# Side-chain swaps in an antibody Fv directed at a RusA endonuclease

The target was a RusA family crossover junction endodeoxyribonuclease, or possibly one domain of it. The binding site centred on a helix and the loop following it, with nearby strands and loops at its edges.

Target sequence: MSVRRGKYVVANNADKLYSWRQDVAARALEHLPESWNKEAPVSLRCEFVFPRPKGHFSTAKGRTHETVPSAPIHHIVPPDNDKLVRAVGDALSVTRAVLRDDSLIVSIHSLKRYARHDEPVGTTITVTALDS

Starting antibody Fv: VH: EVQLVQSGAEVKKPGASVKVSCKASGYNVATRTMHWVRQAPGQGLEWIGYILPILGRITYRRKFQGRVTMTADTSTSTVYMELSSLRSEDTAVYYCARLKGMHGAFGYWGQGTLVTVSS VL: DVQVTQSPSSLSASVGDRVTITCRSSQSLLNTAGKNLLSWYLHKPGKAPQLLIYEASNRASGVPDRFSGSGSGTDFTLTISSLQPEDFATYYCQQSFSTPWTFGQGTKVEIK

The predicted pose of the binder on its target:
């Protein structure tokens, strides 16, 4: 099961995190296979794609899609990757219909990064049922 | 197997309300969105909105905002759509519909409920 | 709101003909997962709509091979390679990219 969300998580505002968690939960339910087992152990893969600040880009005509040498390659500012993963786990278990409990998550792969040129920002969540 | 069975045809006068039911079987009605779509005579299909019961999420098309109410009774596996202040142009067949799998497409449909609004 | 517009509004055809219906969206329907969120339906009077194609090009279960979908972004096509008697119906495209979800105005395929 794969779930895609077009907005990134803002971890320092409880109302925004609550709304994001609701959206992830709804998207997960929309993408639930007909025969999904909410009791199965799962692996979780997350990819959090953030917008680059405008200051990272060249102002030269025809090159405004290129980053300047001082722009960091990696997303090294808040929110923290482990907080993002926790929010995903909470969203997947809040209804007890996708995961009965987030303790069923037995492995996690997570990456937070900046969007590439013309790449849409957002979150991709993949939940894979494992043999028990 | 997934089945959606709707309430019977209704005849109403302008200004009245109608409440159409959609009884779901073969899945947990609380955990999936239920959409409503209508077709007036000689017209195309028109999306009305949806409800996702377990999260209390509801979305209505703007033209129906204020006149439509969607509710669910998970104990009877039934979703309702109520349309108030009926007009003759609300005469239509009303369908409940559910997405099939992860595709964003209506693979399951109720049989339709004809609502006739006449003076 | 995202609008989808079909062409033609109606057509006359004979059994065995190749039929092509187009659907144009006011915005791209390609999502971040690389899926085009456009579906095609067949609708006959007195019956519920029947899903034919999902995600622009995938046939729904039980739909004959003569139905195919193509296109990406804003321009989409439903093709019936060899029209059968049971295919005389009204066809609708529908976007599920953003709410409100919208249907095309329909294409009525009539016997010639």
């Amino acid at each position: 099961m794969s779930v895609r969300r077009g907005k990134y998580v803002v971890a320092n505002n409880a109302d925004k995190l609550y709304s994001w968690r609701q959206d992830v939960a709804a998207r997960a339910l929309e993408h639930l296979p007909e025969s999904w087992n909410k009791e199965a152990p799962v692996s979780l893969r997350c990819e959090f794609v953030f917008p680059r600040p405008k200051g990272h880009f060249s102002t030269a005509k025809g090159r405004t899609h290129e980053t300047v040498p001082s722009a960091p390659i990696h997303h090294i500012v808040p929110p923290d990757n482990d907080k993002l993963v926790r929010a995903v786990g909470d969203a997947l278990s809040v209804t007890r219909a996708v995961l009965r409990d987030d303790s069923l998550i037995v492995s996690i792969h997570s990456l937070k990064r900046y969007a590439r040129h013309d790449e849409p920002v957002g979150t991709t969540i993949t939940v894979t049922a494992l043999d028990s | 197997e997934v089945q959606l069975v709707q309430s019977g045809a209704e005849v109403k006068k302008p200004g009245a309300s109608v409440k159409v039911s959609c009884k779901a079987s073969g899945y947990n009605v609380a955990t999936r969105t239920m959409h409503w779509v209508r077709q007036a005579p000689g017209q195309g299909l028109e999306w009305i909105g949806y409800i996702l019961p377990i999260l209390g999420r509801i979305t209505y098309r703007r033209k129906f905002q204020g006149r439509v109410t969607m509710t669910a009774d998970t104990s009877t596996s039934t979703v309702y759509m109520e349309l108030s202040s009926l007009r003759s142009e609300d005469t239509a067949v009303y369908y409940c519909a559910r997405l099939k799998g992860m595709h964003g497409a209506f693979g399951y449909w109720g049989q339709g409920t004809l609502v006739t609004v006449s003076s | 709101d995202v609008q989808v517009t079909q062409s033609p509004s109606s057509l006359s055809a004979s059994v065995g003909d190749r039929v092509t219906i187009t659907c144009r969206s006011s915005q791209s329907l390609l999502n971040t997962a690389g899926k085009n969120l456009l579906s095609w339906y067949l609708h006959k009077p007195g019956k519920a709509p029947q899903l034919l194609i999902y995600e622009a090009s995938n046939r729904a279960s039980g739909v004959p091979d003569r139905f195919s979908g193509s296109g990406s972004g804003t321009d989409f096509t439903l093709t019936i390679s060899s029209l059968q008697p049971e295919d005389f119906a009204t066809y609708y495209c529908q976007q599920s990219f953003s709410t409100p979800w919208t249907f095309g105005q329909g294409t009525k395929v009539e016997i010639k």

Every structure and binding outcome described here was predicted by computation, not measured. Residues are numbered sequentially along each chain, without an antibody numbering scheme.

In the starting design, heavy-chain Leu52, Ile54 and Leu55 covered a patch formed by target Ala25, Ala26, Leu29 and Thr95. Heavy-chain Arg57 and Arg98 formed salt bridges with target Asp23 and Glu34, respectively. Each mutant was built on and compared with the best design so far, called the baseline.

## Heavy-chain Leu52Ile/Arg57Tyr/Arg98Leu

The predicted interaction between the target and the heavy-chain Leu52Ile/Arg57Tyr/Arg98Leu mutant suffered greatly. Heavy-chain Leu52 had rested against target Ala26 and Leu29, while the arginines had paired with target Asp23 and Glu34. No reliable pose emerged. Loss of the salt bridges was a plausible cause, although the swaps could not be judged separately.

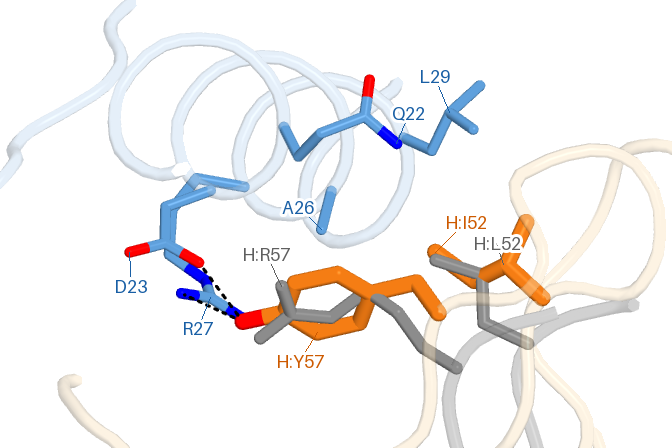
Heavy-chain Arg57Tyr and Leu52Ile near target Asp23, Ala26 and Leu29, with old side chains gray, new ones orange and target residues blue. The close-ups each come from a single predicted structure, whose polar contacts are dashed; the description keeps to bonds found in a majority of the models.

## Heavy-chain Thr31Ile with light-chain Ala33Leu

Adding heavy-chain Thr31Ile and light-chain Ala33Leu was predicted to make binding tighter. The isoleucine lay against target Ala97, as the threonine had. The alanine had only grazed target Arg4, whereas the longer leucine settled against target Ser2. Extra nonpolar surface may have helped at either position. This mutant became the baseline.

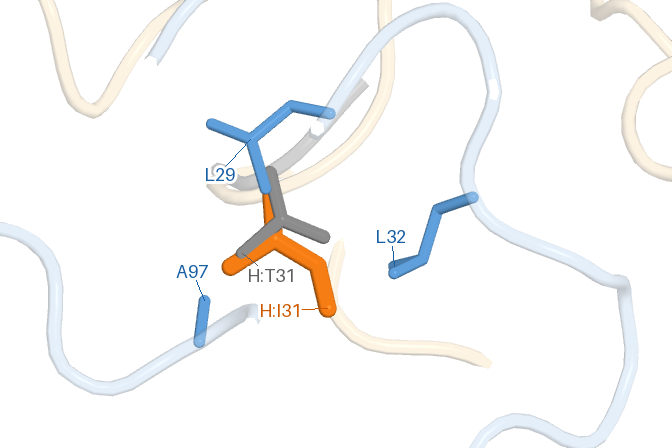
Heavy-chain Thr31Ile beside target Leu29, Leu32 and Ala97.

## Heavy-chain Ile31His/Arg57Asp with light-chain Thr32Ser

Modelled binding by the mutant carrying heavy-chain Ile31His/Arg57Asp and light-chain Thr32Ser trailed far behind that of the baseline. The replaced residues had contacted target Ala97, Asp23 and Arg4, respectively, and the mutant could not be placed with confidence. Charge repulsion was a likely contributor, since a carboxylate replaced the positive partner of target Asp23.

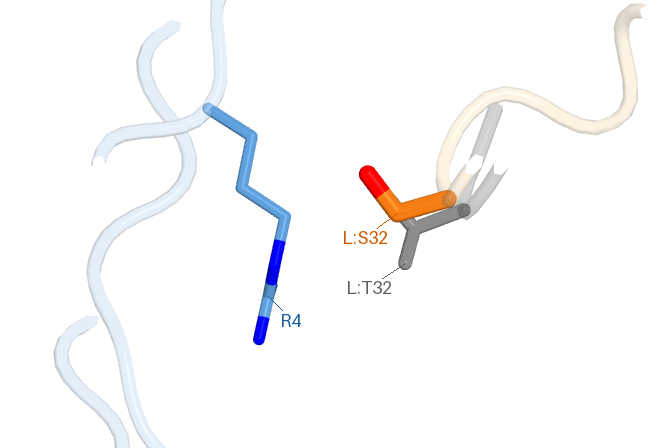
Light-chain Thr32Ser near target Arg4, with the mutant laid onto the baseline pose.

## Heavy-chain Arg98Asn/Tyr108Asn

The computed interaction made by the heavy-chain Arg98Asn/Tyr108Asn mutant lost much of the baseline's strength. Both original residues had held target Glu34, the arginine through a salt bridge and the tyrosine through a hydrogen bond and packing. The new pose was uncertain, but short, neutral asparagines probably lacked the reach and charge to do the same.

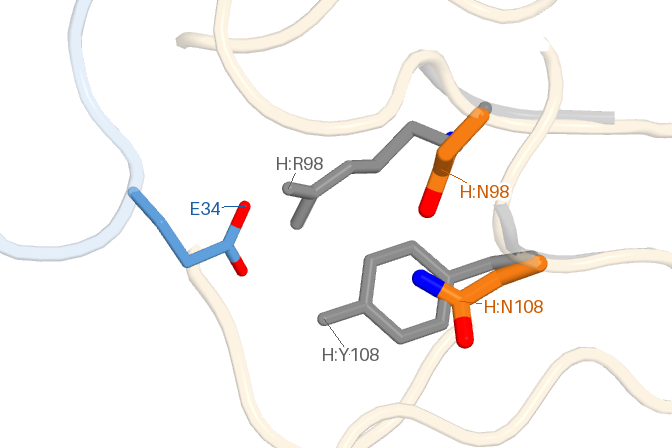
Heavy-chain Arg98Asn/Tyr108Asn around target Glu34, with the mutant laid onto the baseline pose.

## Heavy-chain Lys100Arg

The predicted interaction with the target was essentially unaffected by heavy-chain Lys100Arg. Lysine and arginine alike merely brushed target Glu34, so the swap preserved both the charge and a marginal contact. It was not carried forward.

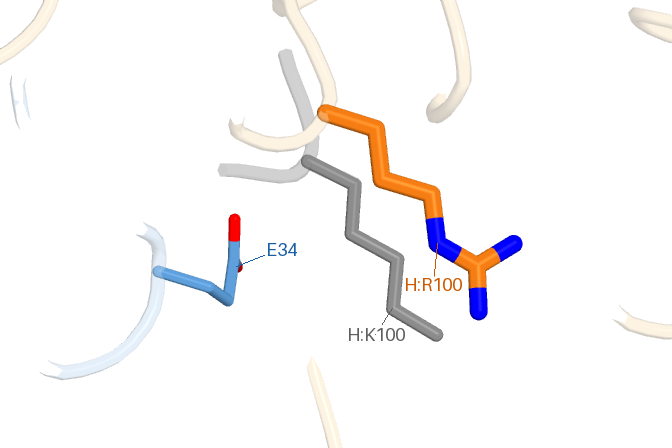
Heavy-chain Lys100Arg beside target Glu34.

## Heavy-chain Ile31Tyr

Adding heavy-chain Ile31Tyr was predicted to make binding much weaker. Tyrosine leaned on target Ala97 just as isoleucine had, so the contacts did not explain the loss. The bulky ring may have fitted this nonpolar spot less comfortably than a compact side chain.

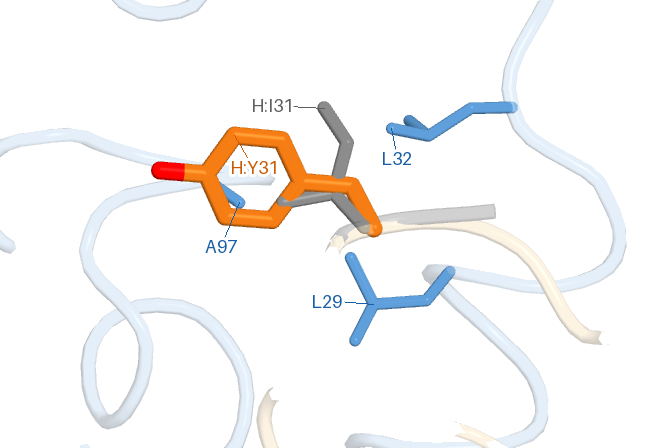
Heavy-chain Ile31Tyr near target Leu29, Leu32 and Ala97.

## Heavy-chain Leu55Tyr

Computed binding by the heavy-chain Leu55Tyr mutant fell far short of the baseline's. Leucine had nestled among target Ala25, Ala26, Leu29 and Thr95. Tyrosine kept these partners except target Leu29, which heavy-chain Ile31 now touched. So modest a change hardly accounted for the loss, though a long, flat ring with a polar tip might have matched the patch poorly.

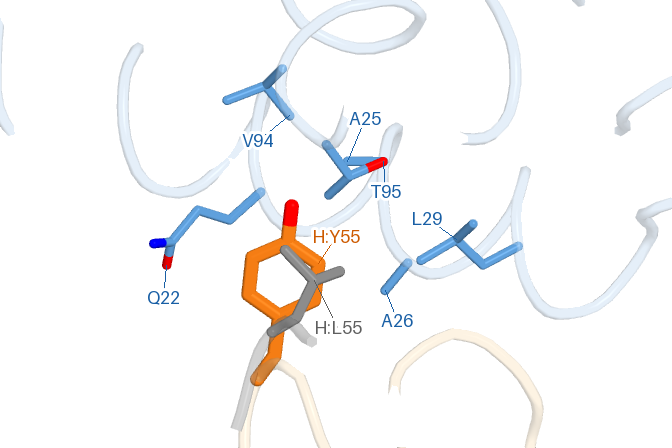
Heavy-chain Leu55Tyr among target Ala25, Ala26, Leu29, Val94 and Thr95.

## Heavy-chain Leu55Met/Tyr108Pro

The modelled interaction made by the heavy-chain Leu55Met/Tyr108Pro mutant lost strength against the baseline. Methionine retained the leucine's partners and also reached target Gln22, but proline gave up the tyrosine's hold on target Glu34 and found no lasting partner. The pose shifted, and light-chain Leu33 met target Thr124. The lost hydrogen bond or proline's constrained backbone may have outweighed these gains, although neither swap was tested alone.

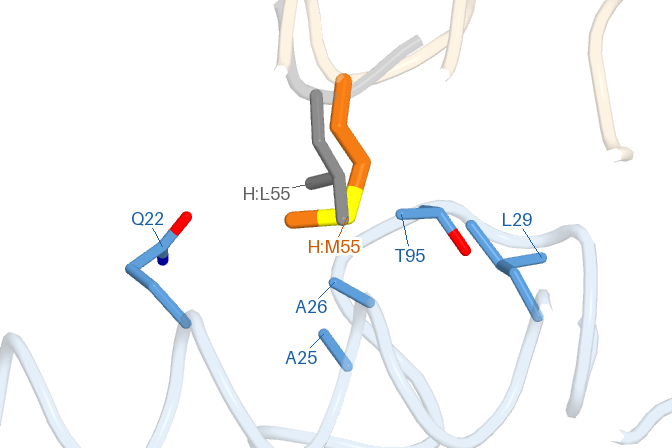
Heavy-chain Leu55Met among target Gln22, Ala25, Ala26, Leu29 and Thr95.

## Heavy-chain Leu55Asn

The predicted interaction between the target and the heavy-chain Leu55Asn mutant suffered severely, and no dependable pose was found. Asparagine is close to leucine in size but polar, and the surface around target Ala25, Ala26 and Leu29 probably offered little to repay its loss of water. Together with the tyrosine and methionine mutants, this suggested that both shape and hydrophobicity mattered here.

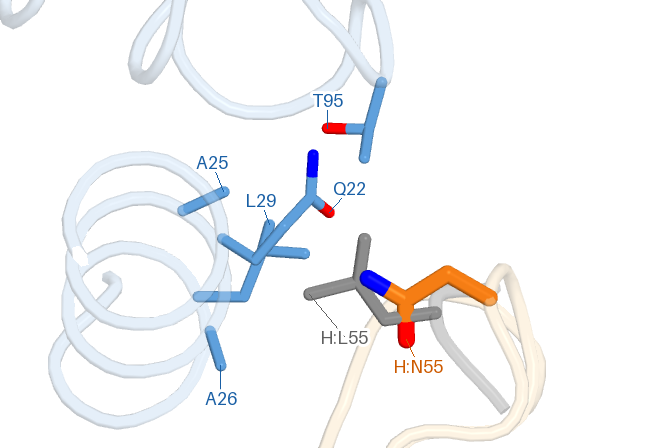
Heavy-chain Leu55Asn near target Ala25, Ala26, Leu29 and Thr95.

## Heavy-chain Tyr50Trp/Arg57Trp with light-chain Thr32Asn

Adding heavy-chain Tyr50Trp/Arg57Trp and light-chain Thr32Asn was predicted to weaken binding sharply. The tyrosine had hydrogen-bonded to target Glu30, the arginine had paired with target Asp23, and the threonine had rested on target Arg4. The mutant's placement remained unresolved. Every replacement of heavy-chain Arg57 had fared badly, which pointed to its salt bridge, but each had come with other swaps.

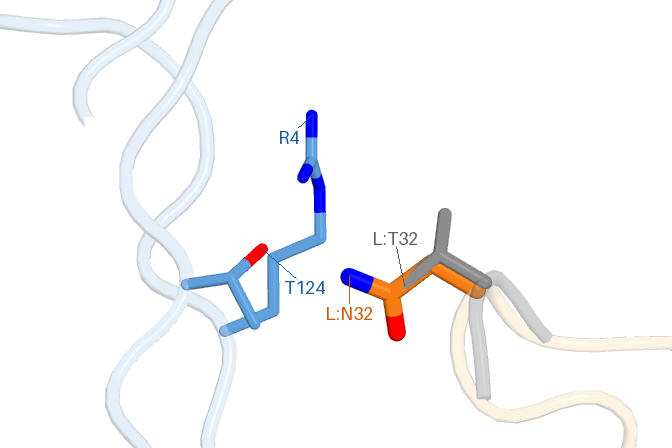
Light-chain Thr32Asn near target Arg4 and Thr124, with the mutant laid onto the baseline pose.

## Heavy-chain Thr33Tyr

Predicted binding by the heavy-chain Thr33Tyr mutant surpassed that of the baseline. Threonine had scarcely reached target Glu30, whereas tyrosine lay across target Leu29 and Glu30 and hydrogen-bonded to the backbone of target Ala26. The ring apparently filled unused space while delivering its hydroxyl to a partner.

Elsewhere, heavy-chain Arg57 gained a hydrogen bond to the backbone of target Gln22, light-chain Leu33 reached target Lys7 and Val9, and heavy-chain Leu55 lost touch with target Leu29. This mutant became the baseline.

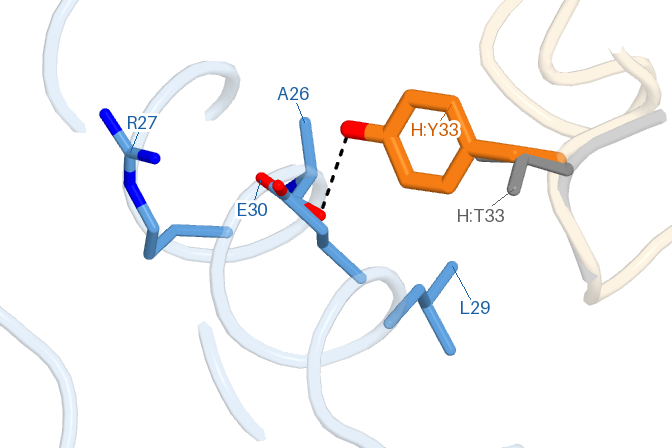
Heavy-chain Thr33Tyr beside target Ala26, Arg27, Leu29 and Glu30.

## Heavy-chain Leu52Met

The computed interaction made by the heavy-chain Leu52Met mutant lost strength against the baseline. Leucine had spanned target Ala26 and Leu29, but methionine touched only the latter, which heavy-chain Leu55 also regained. Branched leucine probably fitted this face of the helix better than a slender, flexible chain.

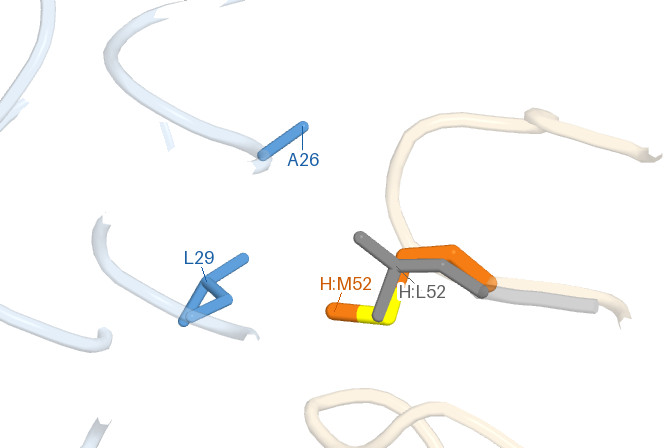
Heavy-chain Leu52Met beside target Ala26 and Leu29.

## Heavy-chain Met102Gly/Gly104Ser with light-chain Thr32Val

The modelled interaction with the target benefited from heavy-chain Met102Gly/Gly104Ser combined with light-chain Thr32Val. In the baseline, the methionine had lain against target Arg5 and Pro33. Heavy-chain Gly102 instead formed a backbone-to-backbone hydrogen bond with target Leu32, perhaps because shedding the side chain let the loop approach. Heavy-chain Ser104 hydrogen-bonded to target Glu30 from a previously unengaged position.

Light-chain Val32 rested on target Arg4, whereas the threonine had been touching target Pro120, and light-chain Leu33 left target Lys7 and Val9. No single swap could be credited, and all three entered the baseline.

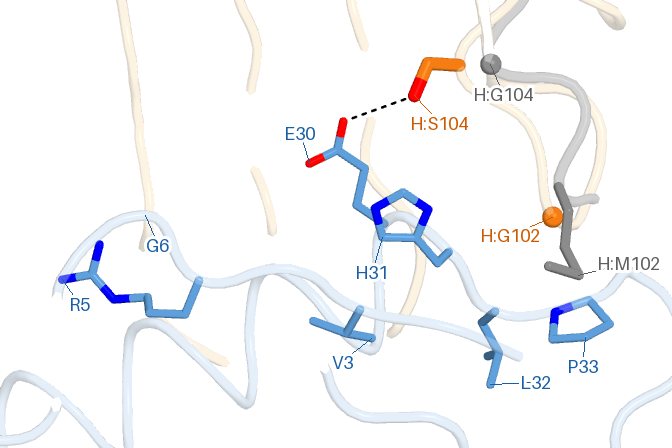
Heavy-chain Met102Gly/Gly104Ser near target Arg5, Glu30, Leu32 and Pro33.

## Heavy-chain Gly101Val/Gly102Ile

Adding heavy-chain Gly101Val/Gly102Ile was predicted to make binding weaker. The glycines' backbone hydrogen bonds to target Glu34 and Leu32 disappeared. Valine simply leaned on target Glu34, and isoleucine made no persistent contact.

The pose shifted, and heavy-chain Ser104 lost its bond to target Glu30, which heavy-chain Tyr33 took as a partner in place of the target Ala26 backbone. Heavy-chain Arg32 exchanged its bond to the backbone of target Glu34 for a salt bridge with that residue and a bond to the target Leu29 backbone. The branched side chains probably kept the binder's loop from lying close, and the baseline was retained.

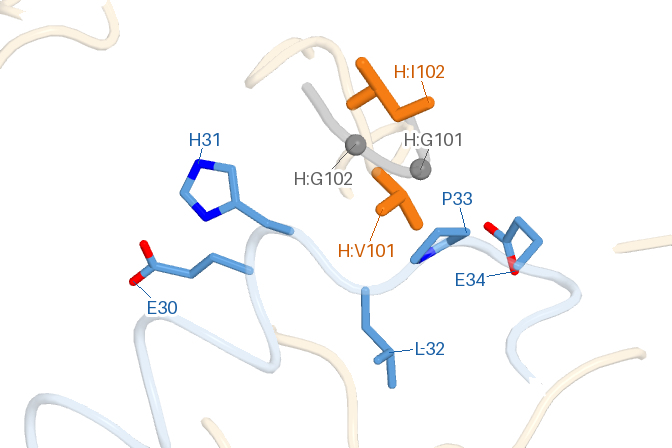
Heavy-chain Gly101Val/Gly102Ile near target Glu30, Leu32 and Glu34, with the baseline binder laid onto the mutant's pose.

## The resulting design

The best design carried heavy-chain Thr31Ile/Thr33Tyr/Met102Gly/Gly104Ser and light-chain Thr32Val/Ala33Leu. It was predicted to bind far better than the starting Fv, with a confidently modelled interface.

Final sequence: VH: EVQLVQSGAEVKKPGASVKVSCKASGYNVAIRYMHWVRQAPGQGLEWIGYILPILGRITYRRKFQGRVTMTADTSTSTVYMELSSLRSEDTAVYYCARLKGGHSAFGYWGQGTLVTVSS VL: DVQVTQSPSSLSASVGDRVTITCRSSQSLLNVLGKNLLSWYLHKPGKAPQLLIYEASNRASGVPDRFSGSGSGTDFTLTISSLQPEDFATYYCQQSFSTPWTFGQGTKVEIK

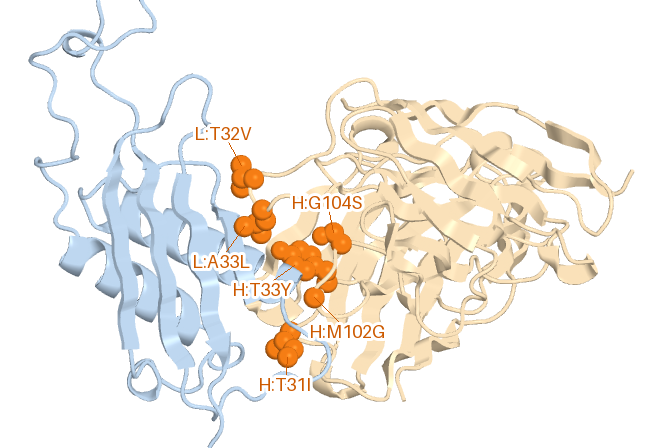
The whole final complex, with the target pale blue, the binder pale orange and side chains that differ from the start as orange spheres.

## What the target wanted from a binder

Along the target helix and neighbouring Thr95 and Ala97, the predictions favored branched aliphatic side chains: heavy-chain Ile31, Leu52 and Leu55, alongside the unvaried Ile54. An aromatic ring helped at heavy-chain position 33, where tyrosine could both pack and hydrogen-bond. Light-chain Val32 and Leu33 accompanied gains at the edge of the site, though neither was tested alone.

The target's acidic residues appeared to need charged or hydrogen-bonding partners, with heavy-chain Arg57, Ser104 and Arg98 serving target Asp23, Glu30 and Glu34, respectively. The target loop from Leu32 to Glu34 was best met by the hydrogen bonds of heavy-chain Arg32, Gly101 and Gly102.

In the heavy chain, the predictions disfavored tyrosine at 31 or 55, asparagine at 55 and methionine at 52. On the less direct evidence of combined swaps, they also argued against replacing heavy-chain Arg57, Arg98 or Tyr108, or placing branched side chains at heavy-chain positions 101 and 102.